The starting design is an antibody Fv modelled against a bacterial polymerase nucleotidyl transferase domain-containing protein.

Target: MIAQKSDKTGYTKPSQTENMLHLSTVPHQAIEAFCRKHHVRRLSLFGSAARGELRPESDVDVLVEFQAEARVGFLELSRMQRELTEIFHRPVDLVPRAGLKPAIREQILEEEVVLYAA

Starting design: VH: QVQLVQSGAEVKKPGSSVKVSCKASGYIRFAFKDSWVRQAPGQGLEYLGIINPLSGYINYNEKFKGRVTITADKSTSTAYMELSSLRSEDTAVYYCAREEYDLEVLLFTIGVWGQGTMVTVSS VL: DVVMTQSPLSLPVTLGQPASISCRSSQSLLQSNGNNSLYWFQQRPGQSPRRLIYKASNRDSGVPDRFSGSGSGTDFTLKISRVEAEDVGVYYCMQSRRFQITFGQGTKLEIK

Backbone model:
Amino acid sequence: MIAQKSDKTGYTKPSQTENMLHLSTVPHQAIEAFCRKHHVRRLSLFGSAARGELRPESDVDVLVEFQAEARVGFLELSRMQRELTEIFHRPVDLVPRAGLKPAIREQILEEEVVLYAA
Amino acid sequence: QVQLVQSGAEVKKPGSSVKVSCKASGYIRFAFKDSWVRQAPGQGLEYLGIINPLSGYINYNEKFKGRVTITADKSTSTAYMELSSLRSEDTAVYYCAREEYDLEVLLFTIGVWGQGTMVTVSS
Amino acid sequence: DVVMTQSPLSLPVTLGQPASISCRSSQSLLQSNGNNSLYWFQQRPGQSPRRLIYKASNRDSGVPDRFSGSGSGTDFTLKISRVEAEDVGVYYCMQSRRFQITFGQGTKLEIK
Repeated sequence: MIAQKSDKTGYTKPSQTENMLHLSTVPHQAIEAFCRKHHVRRLSLFGSAARGELRPESDVDVLVEFQAEARVGFLELSRMQRELTEIFHRPVDLVPRAGLKPAIREQILEEEVVLYAA
Repeated sequence: QVQLVQSGAEVKKPGSSVKVSCKASGYIRFAFKDSWVRQAPGQGLEYLGIINPLSGYINYNEKFKGRVTITADKSTSTAYMELSSLRSEDTAVYYCAREEYDLEVLLFTIGVWGQGTMVTVSS
Repeated sequence: DVVMTQSPLSLPVTLGQPASISCRSSQSLLQSNGNNSLYWFQQRPGQSPRRLIYKASNRDSGVPDRFSGSGSGTDFTLKISRVEAEDVGVYYCMQSRRFQITFGQGTKLEIK
């Protein structure tokens, strides 16, 4: 899937789009299955990925909102972060909506890219 | 490739309200936002506001705050714009436009506009 | 508000000749990743606007290669290498670096 590029330095450069992020290879079904498994109501990108500023080595910021009946502790959040890292093929920084500072909440709502909504 | 189909032309009296609908069809949804823009006869484009129906985020051009209400119904893939206390200078073609997140370039891009809805305000 | 200023506002062109439209923004549209949040739209007579160029220099699907965009930061240009009759209309630049989206005044391209 990742386009291979090579130059005189001997390393492969992906295309501009693929070098920034490989989200185009993320199957919707994997996101949907993940969200159903973990009782997710809404899953979104925010931060640099949502603004088109993601660098090749940056973590992907992911916002999660759980269904009202969900009980998700620290260990499950850690597992979810590892699972999303597998799905995105990049390190994921998973943030619950309850953990957002009020001061930045409006900015995140403006920029967020919703990947799943129940 | 989404298509946006807007409601038909309207003739309104000053002081009344108009509600314009914008239905997405042929649509396979990933992240999107819907913007509203108007164009008075012979004039340029004027932004009214935006809604993200998936997150519930809404924001308005300050010029129209208090007179414009933007809503959406996710189940019907339809967005709405209502403008109240109409004046003759509100005579314009009202457009909805859809931004979709392009996973390859990592940006929202306006790719599709509705056909426009002419709203004429006259006594 | 980010003010977008186009020039010229009226652009009569002889068929087959090049055309150039300038757009200046009051604030930089350059993002940290090197992209510019600047877009060009074409509005043919009686039609809704159509996107031509996204991120300053990328042609949208189905846009002829005679259209090209360039520029960065605050200064941007749309060029048509050889104007055809179907190119008649009004051209707008638009920024989305900042809320609220703002448009240039429009440039009316006509065949003389």

Numbering is sequential along each chain. Heavy-chain Phe30, Leu54, Tyr101 and Phe108 cover the target's hydrophobic Val113–Leu115 strand, while heavy-chain Tyr57 and light-chain Phe99 rest against the neighboring helix at Glu110. Light-chain Gln31, Asn33 and Arg97 make polar contacts with the target's Arg51–Glu53 stretch. All structures and outcomes here are computed, and none has been confirmed by experiment.

What does heavy-chain F30Y, in CDR-H1, do?

Prediction: The variant is predicted to bind better and becomes the current lead. Tyr30 keeps the contact with target Leu115 and adds His28, while heavy-chain Ala31 gains a backbone hydrogen bond with target Val114. A ring with a polar tip may suit this border between hydrophobic and polar surface.

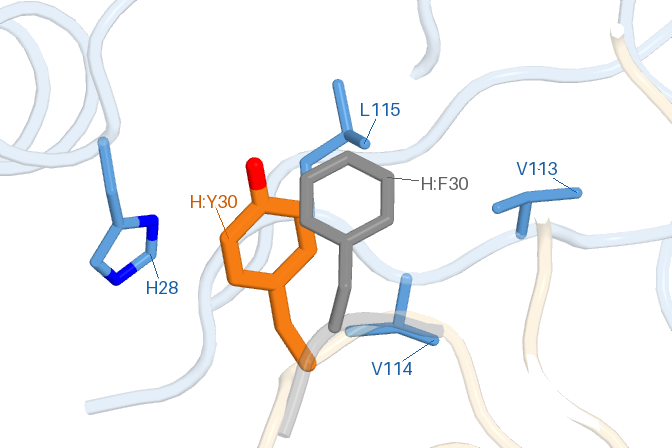
Heavy-chain F30Y beside target His28 and Val113–Leu115, with the old side chain gray, the new one orange and target residues blue. Each close-up shows one of several predicted models, with close polar atoms joined by dashes; some don't hold up in repeat predictions, and the text doesn't count them.

How does heavy-chain L54W+N59K fare with light-chain F99N?

Prediction: The combination is computed to be favorable, and all three mutations carry forward. In a shifted pose, Trp54 in CDR-H2 reaches target Ala117 as well as Val114, and its backbone hydrogen-bonds to target Arg42. Position 59 makes no lasting contact either way, and Asn99 only grazes target Glu110. The larger ring plausibly covers the strand better, but its share is not isolated.

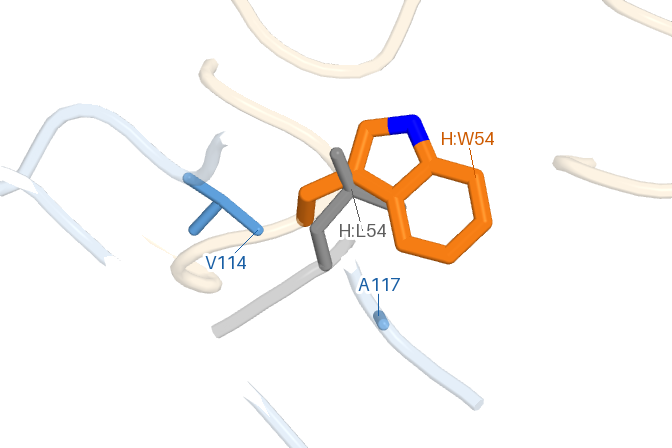
Heavy-chain L54W with target Val114 and Ala117.

What follows from heavy-chain R29V+K59N with light-chain Q31N?

Prediction: Predicted binding is far weaker than for the current lead. No reliable pose emerges, so the new contacts are unknown. Of the replaced residues, only Gln31 consistently touches the target, at Glu53 and the Arg51 backbone. Asparagine may be too short to do so, though the other mutations could also matter.

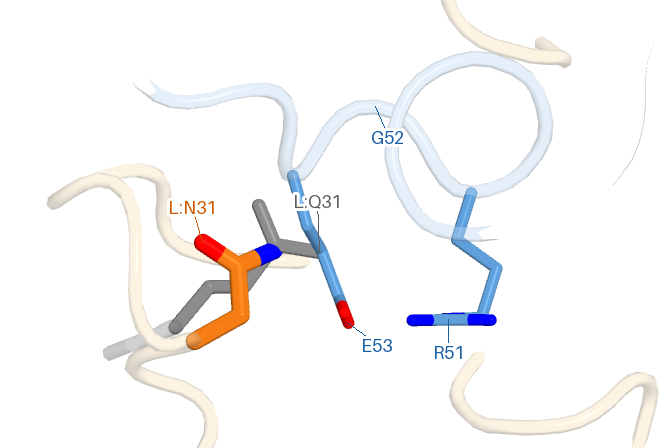
Light-chain Q31N with target Arg51, Gly52 and Glu53.

What if heavy-chain A31G removes a methyl group from CDR-H1?

Prediction: This variant is expected to be a much weaker binder. The backbone hydrogen bond with target Val114 survives, but the pose moves, separating heavy-chain Tyr30 from target Ala117 and heavy-chain Leu103 from target Pro27. Glycine's flexibility may loosen a loop that positions its neighbors.

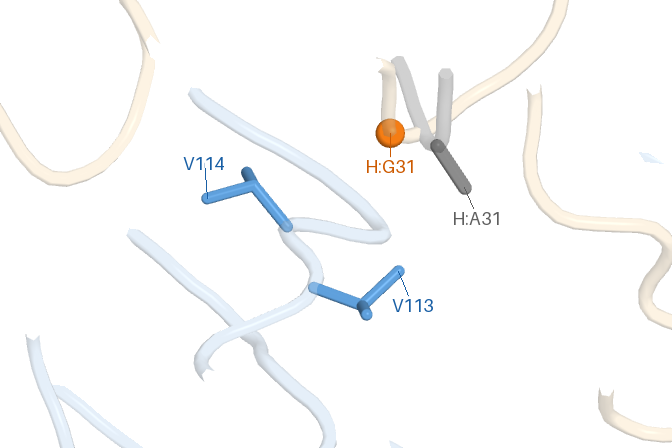
Heavy-chain A31G with target Val113 and Val114.

How does light-chain Q31R, in CDR-L1, compare with the current lead?

Prediction: It is predicted to bind worse and is set aside. Arg31 keeps the hydrogen bond to the target's Arg51 backbone and adds a salt bridge with Glu53, while heavy-chain Leu103 loses target Pro27. A surface charge pair competes with water and may not repay the lost packing.

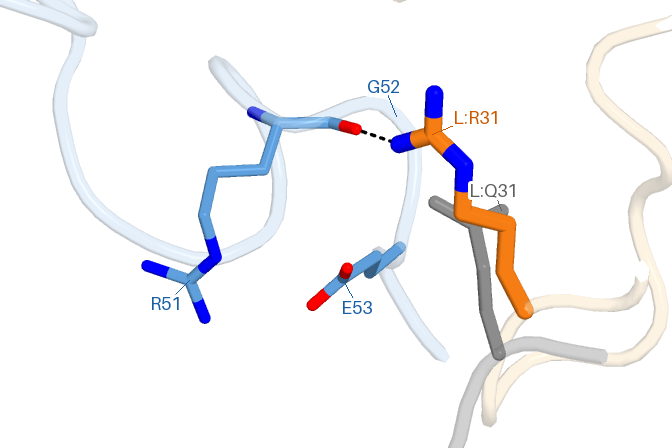
Light-chain Q31R with target Arg51, Gly52 and Glu53.

What is the effect of heavy-chain Y30F+Y57G+E104G, one mutation in each CDR?

Prediction: The set is predicted to be strongly deleterious. Phe30 retains its strand contacts and adds target His28, but Gly57 scarcely reaches target Leu109 and Glu110, and Gly104 gives up target Leu23. The glycines probably cost both packing and rigidity, and undoing F30Y may add to the loss.

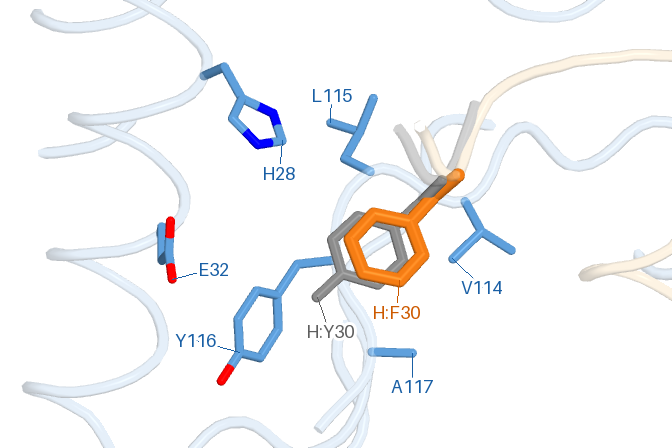
Heavy-chain Y30F with target His28, Glu32 and Val114–Ala117.

What about heavy-chain V105F with light-chain Q31N+R98K?

Prediction: Together they are computed to be unfavorable. Phe105 in CDR-H3 finds target Leu21, but Asn31 loses target Arg51 and Glu53, and Lys98 loses a marginal contact with target Glu110. As the pose shifts, light-chain Ser32 and Asn33 lose hydrogen bonds to target Arg55 and Leu54. Loosening CDR-L1 may outweigh the new hydrophobic contact.

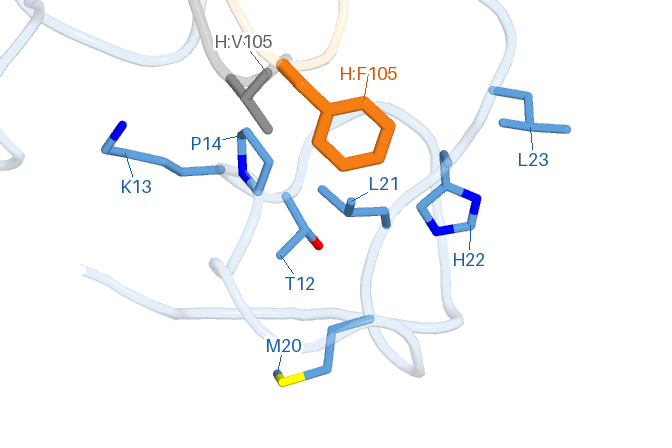
Heavy-chain V105F with target Thr12–Pro14 and Met20–Leu23.

What happens when heavy-chain L106F+F108W joins light-chain Q31R?

Prediction: Predicted binding is stronger, making this the current lead. In CDR-H3, Leu106 touches only target Leu54, whereas Phe106 also reaches Val60, Phe88 and Arg90. Trp108 stays on target Val113 and hydrogen-bonds to the Ala50 backbone, which a phenylalanine ring cannot do. Arg31 again pairs with target Glu53. Since Q31R alone is computed to be unfavorable, the gain probably comes from one or both aromatic mutations.

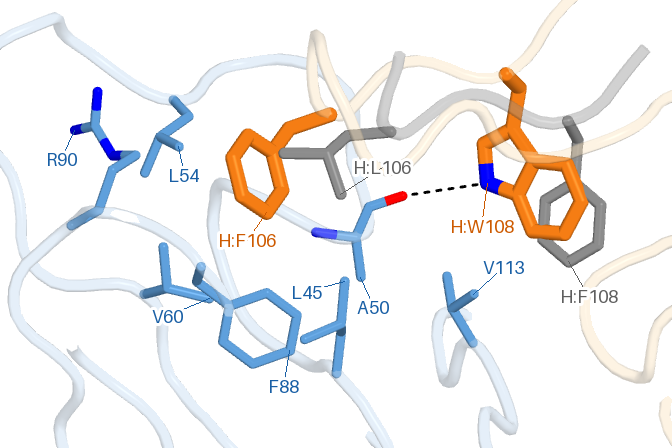
Heavy-chain L106F+F108W with target Ala50, Leu54, Val60, Phe88, Arg90 and Val113.

Where does heavy-chain G26M+I28N+S55L stand?

Prediction: It is expected to be a weaker binder than the current lead. Positions 26 and 28 hold no lasting contact, and Leu55, like serine, only brushes the target around Leu109 and Glu112. In the altered pose, heavy-chain Arg29 trades its hydrogen bond to target His28 for a salt bridge with Glu32, close to the like-charged Arg36. Heavy-chain Tyr30 and Tyr57 lose target Tyr116 and Glu110 respectively, so the cost may be indirect.

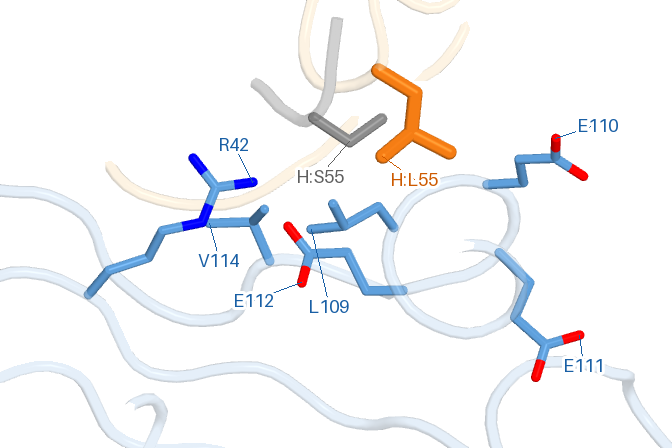
Heavy-chain S55L with target Arg42, Leu109–Glu112 and Val114.

What does heavy-chain Y57N do in CDR-H2?

Prediction: The mutation is predicted to be deleterious. Tyrosine lies against target Glu110, whereas asparagine hardly reaches it, and the pose shifts. A broad ring probably covers the aliphatic part of that glutamate as a small side chain cannot.

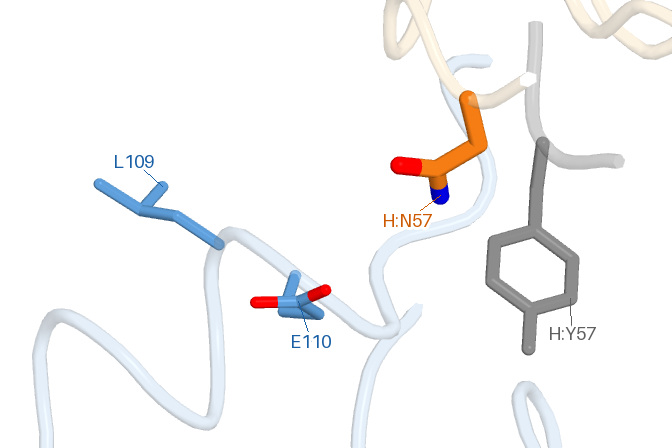
Heavy-chain Y57N with target Leu109 and Glu110.

How does light-chain I101Y, in CDR-L3, fare?

Prediction: It is predicted to be neutral and is not kept. Neither side chain engages the target. Elsewhere, heavy-chain Ser55 meets target Glu112 and light-chain Arg98 forms a salt bridge with target Glu110, while heavy-chain Leu103 leaves target His28. These changes may roughly cancel.

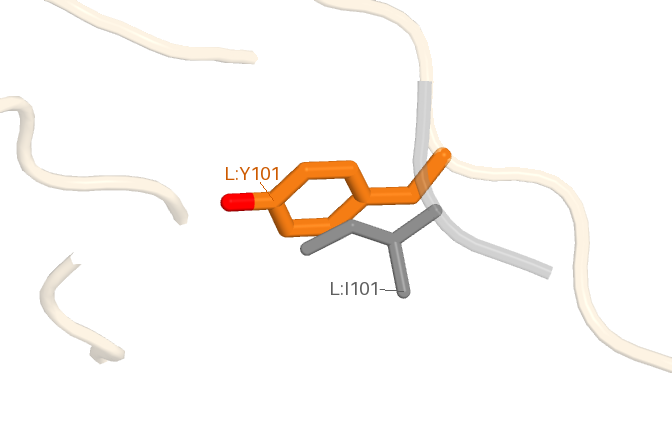
Light-chain I101Y, with no target residue near enough to draw.

What results from heavy-chain G26E+I28L with light-chain S32G?

Prediction: The variant is predicted to bind worse. Both heavy-chain positions remain without lasting contacts. In CDR-L1, serine's hydrogen bond to the target's Glu53 backbone gives way to a backbone bond with Gly52, and light-chain Asn33 comes off target Glu53. The pose shifts, with heavy-chain Arg29 again trading target His28 for Glu32 and heavy-chain Tyr30 trading target Tyr116 for His28. Either loop could be responsible.

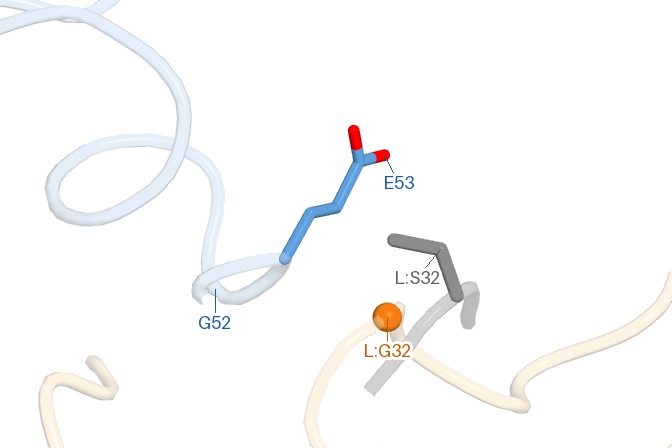
Light-chain S32G with target Gly52 and Glu53.

How does heavy-chain I28T+W54D+Y57G compare?

Prediction: It is computed to be highly unfavorable. Asp54 still touches target Val114 but loses Ala117 and the Arg42 hydrogen bond, while Gly57 loses target Glu110. Position 28 stays out of contact, and the pose moves. Removing both CDR-H2 rings and placing a charge against a hydrophobic strand are likely costs.

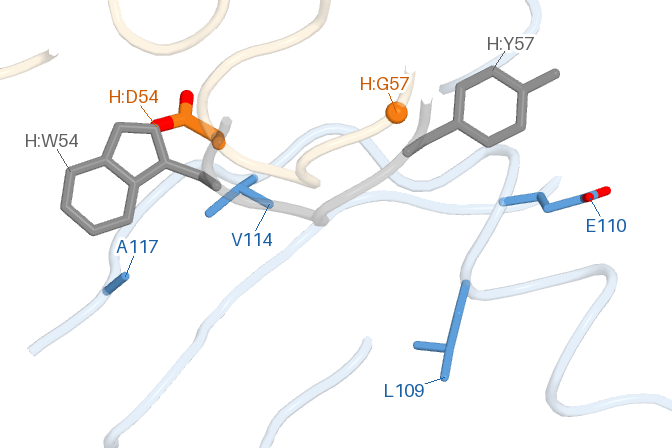
Heavy-chain W54D+Y57G with target Leu109, Glu110, Val114 and Ala117.

What is the effect of heavy-chain W54V+F106Y+W108I?

Prediction: Predicted binding is much weaker. Val54 keeps target Arg42 and Val114 but misses Ala117, and Ile108 loses target Ala50 and Val113. Tyr106 leaves the target's Leu54, Val60, Phe88 and Arg90 for Ala49, perhaps because a hydroxyl fits that largely hydrophobic patch poorly. The shifted pose gains a salt bridge from heavy-chain Lys59 to target Glu110, apparently too little to compensate. No single mutation can be assigned the loss.

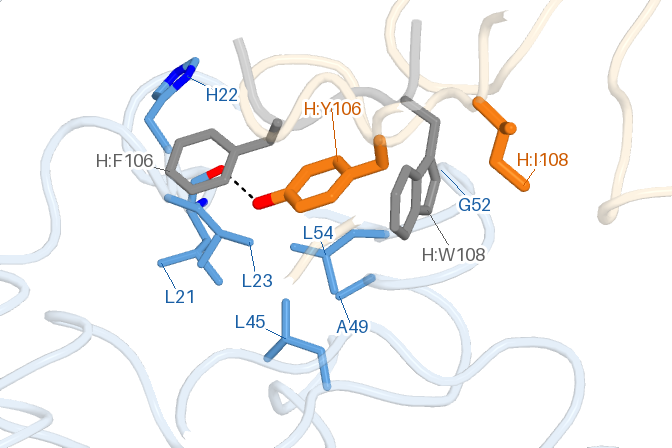
Heavy-chain F106Y+W108I, with the old binder overlaid on the new pose, near target Leu21–Leu23, Leu45, Ala49, Gly52 and Leu54.

The best design overall carries heavy-chain F30Y+L54W+N59K+L106F+F108W and light-chain Q31R+F99N. It is predicted to bind far better than the starting design, with moderate confidence in the modelled interface.

Final design: VH: QVQLVQSGAEVKKPGSSVKVSCKASGYIRYAFKDSWVRQAPGQGLEYLGIINPWSGYIKYNEKFKGRVTITADKSTSTAYMELSSLRSEDTAVYYCAREEYDLEVFLWTIGVWGQGTMVTVSS VL: DVVMTQSPLSLPVTLGQPASISCRSSQSLLRSNGNNSLYWFQQRPGQSPRRLIYKASNRDSGVPDRFSGSGSGTDFTLKISRVEAEDVGVYYCMQSRRNQITFGQGTKLEIK

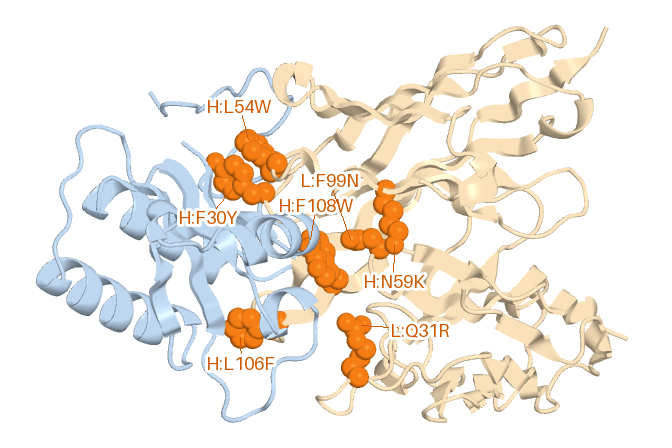
The whole final complex, with the target pale blue, the binder pale orange and side chains that differ from the start as orange spheres.

The predictions favor aromatic cover along the target's Val113–Ala117 strand: tyrosine at heavy-chain 30 and 101 and tryptophan at 54 and 108, with alanine at 31 pairing backbone to backbone. They also favor heavy-chain Tyr57 against target Glu110 and heavy-chain Phe106 in the target's patch around Val60 and Phe88. Single mutations support the choices at heavy-chain 30, 31 and 57, whereas 54, 106 and 108 rest on combinations and 101 on contacts alone. At light-chain 31–33, the favored designs have polar side chains that reach the target's Arg51–Leu54 backbone.

The predictions argue against glycine at heavy-chain 31 and small residues at heavy-chain 57 and, less directly, against shrinking either tryptophan or shortening light-chain 31. A new salt bridge is no guarantee of better predicted binding when existing packing is lost along the way.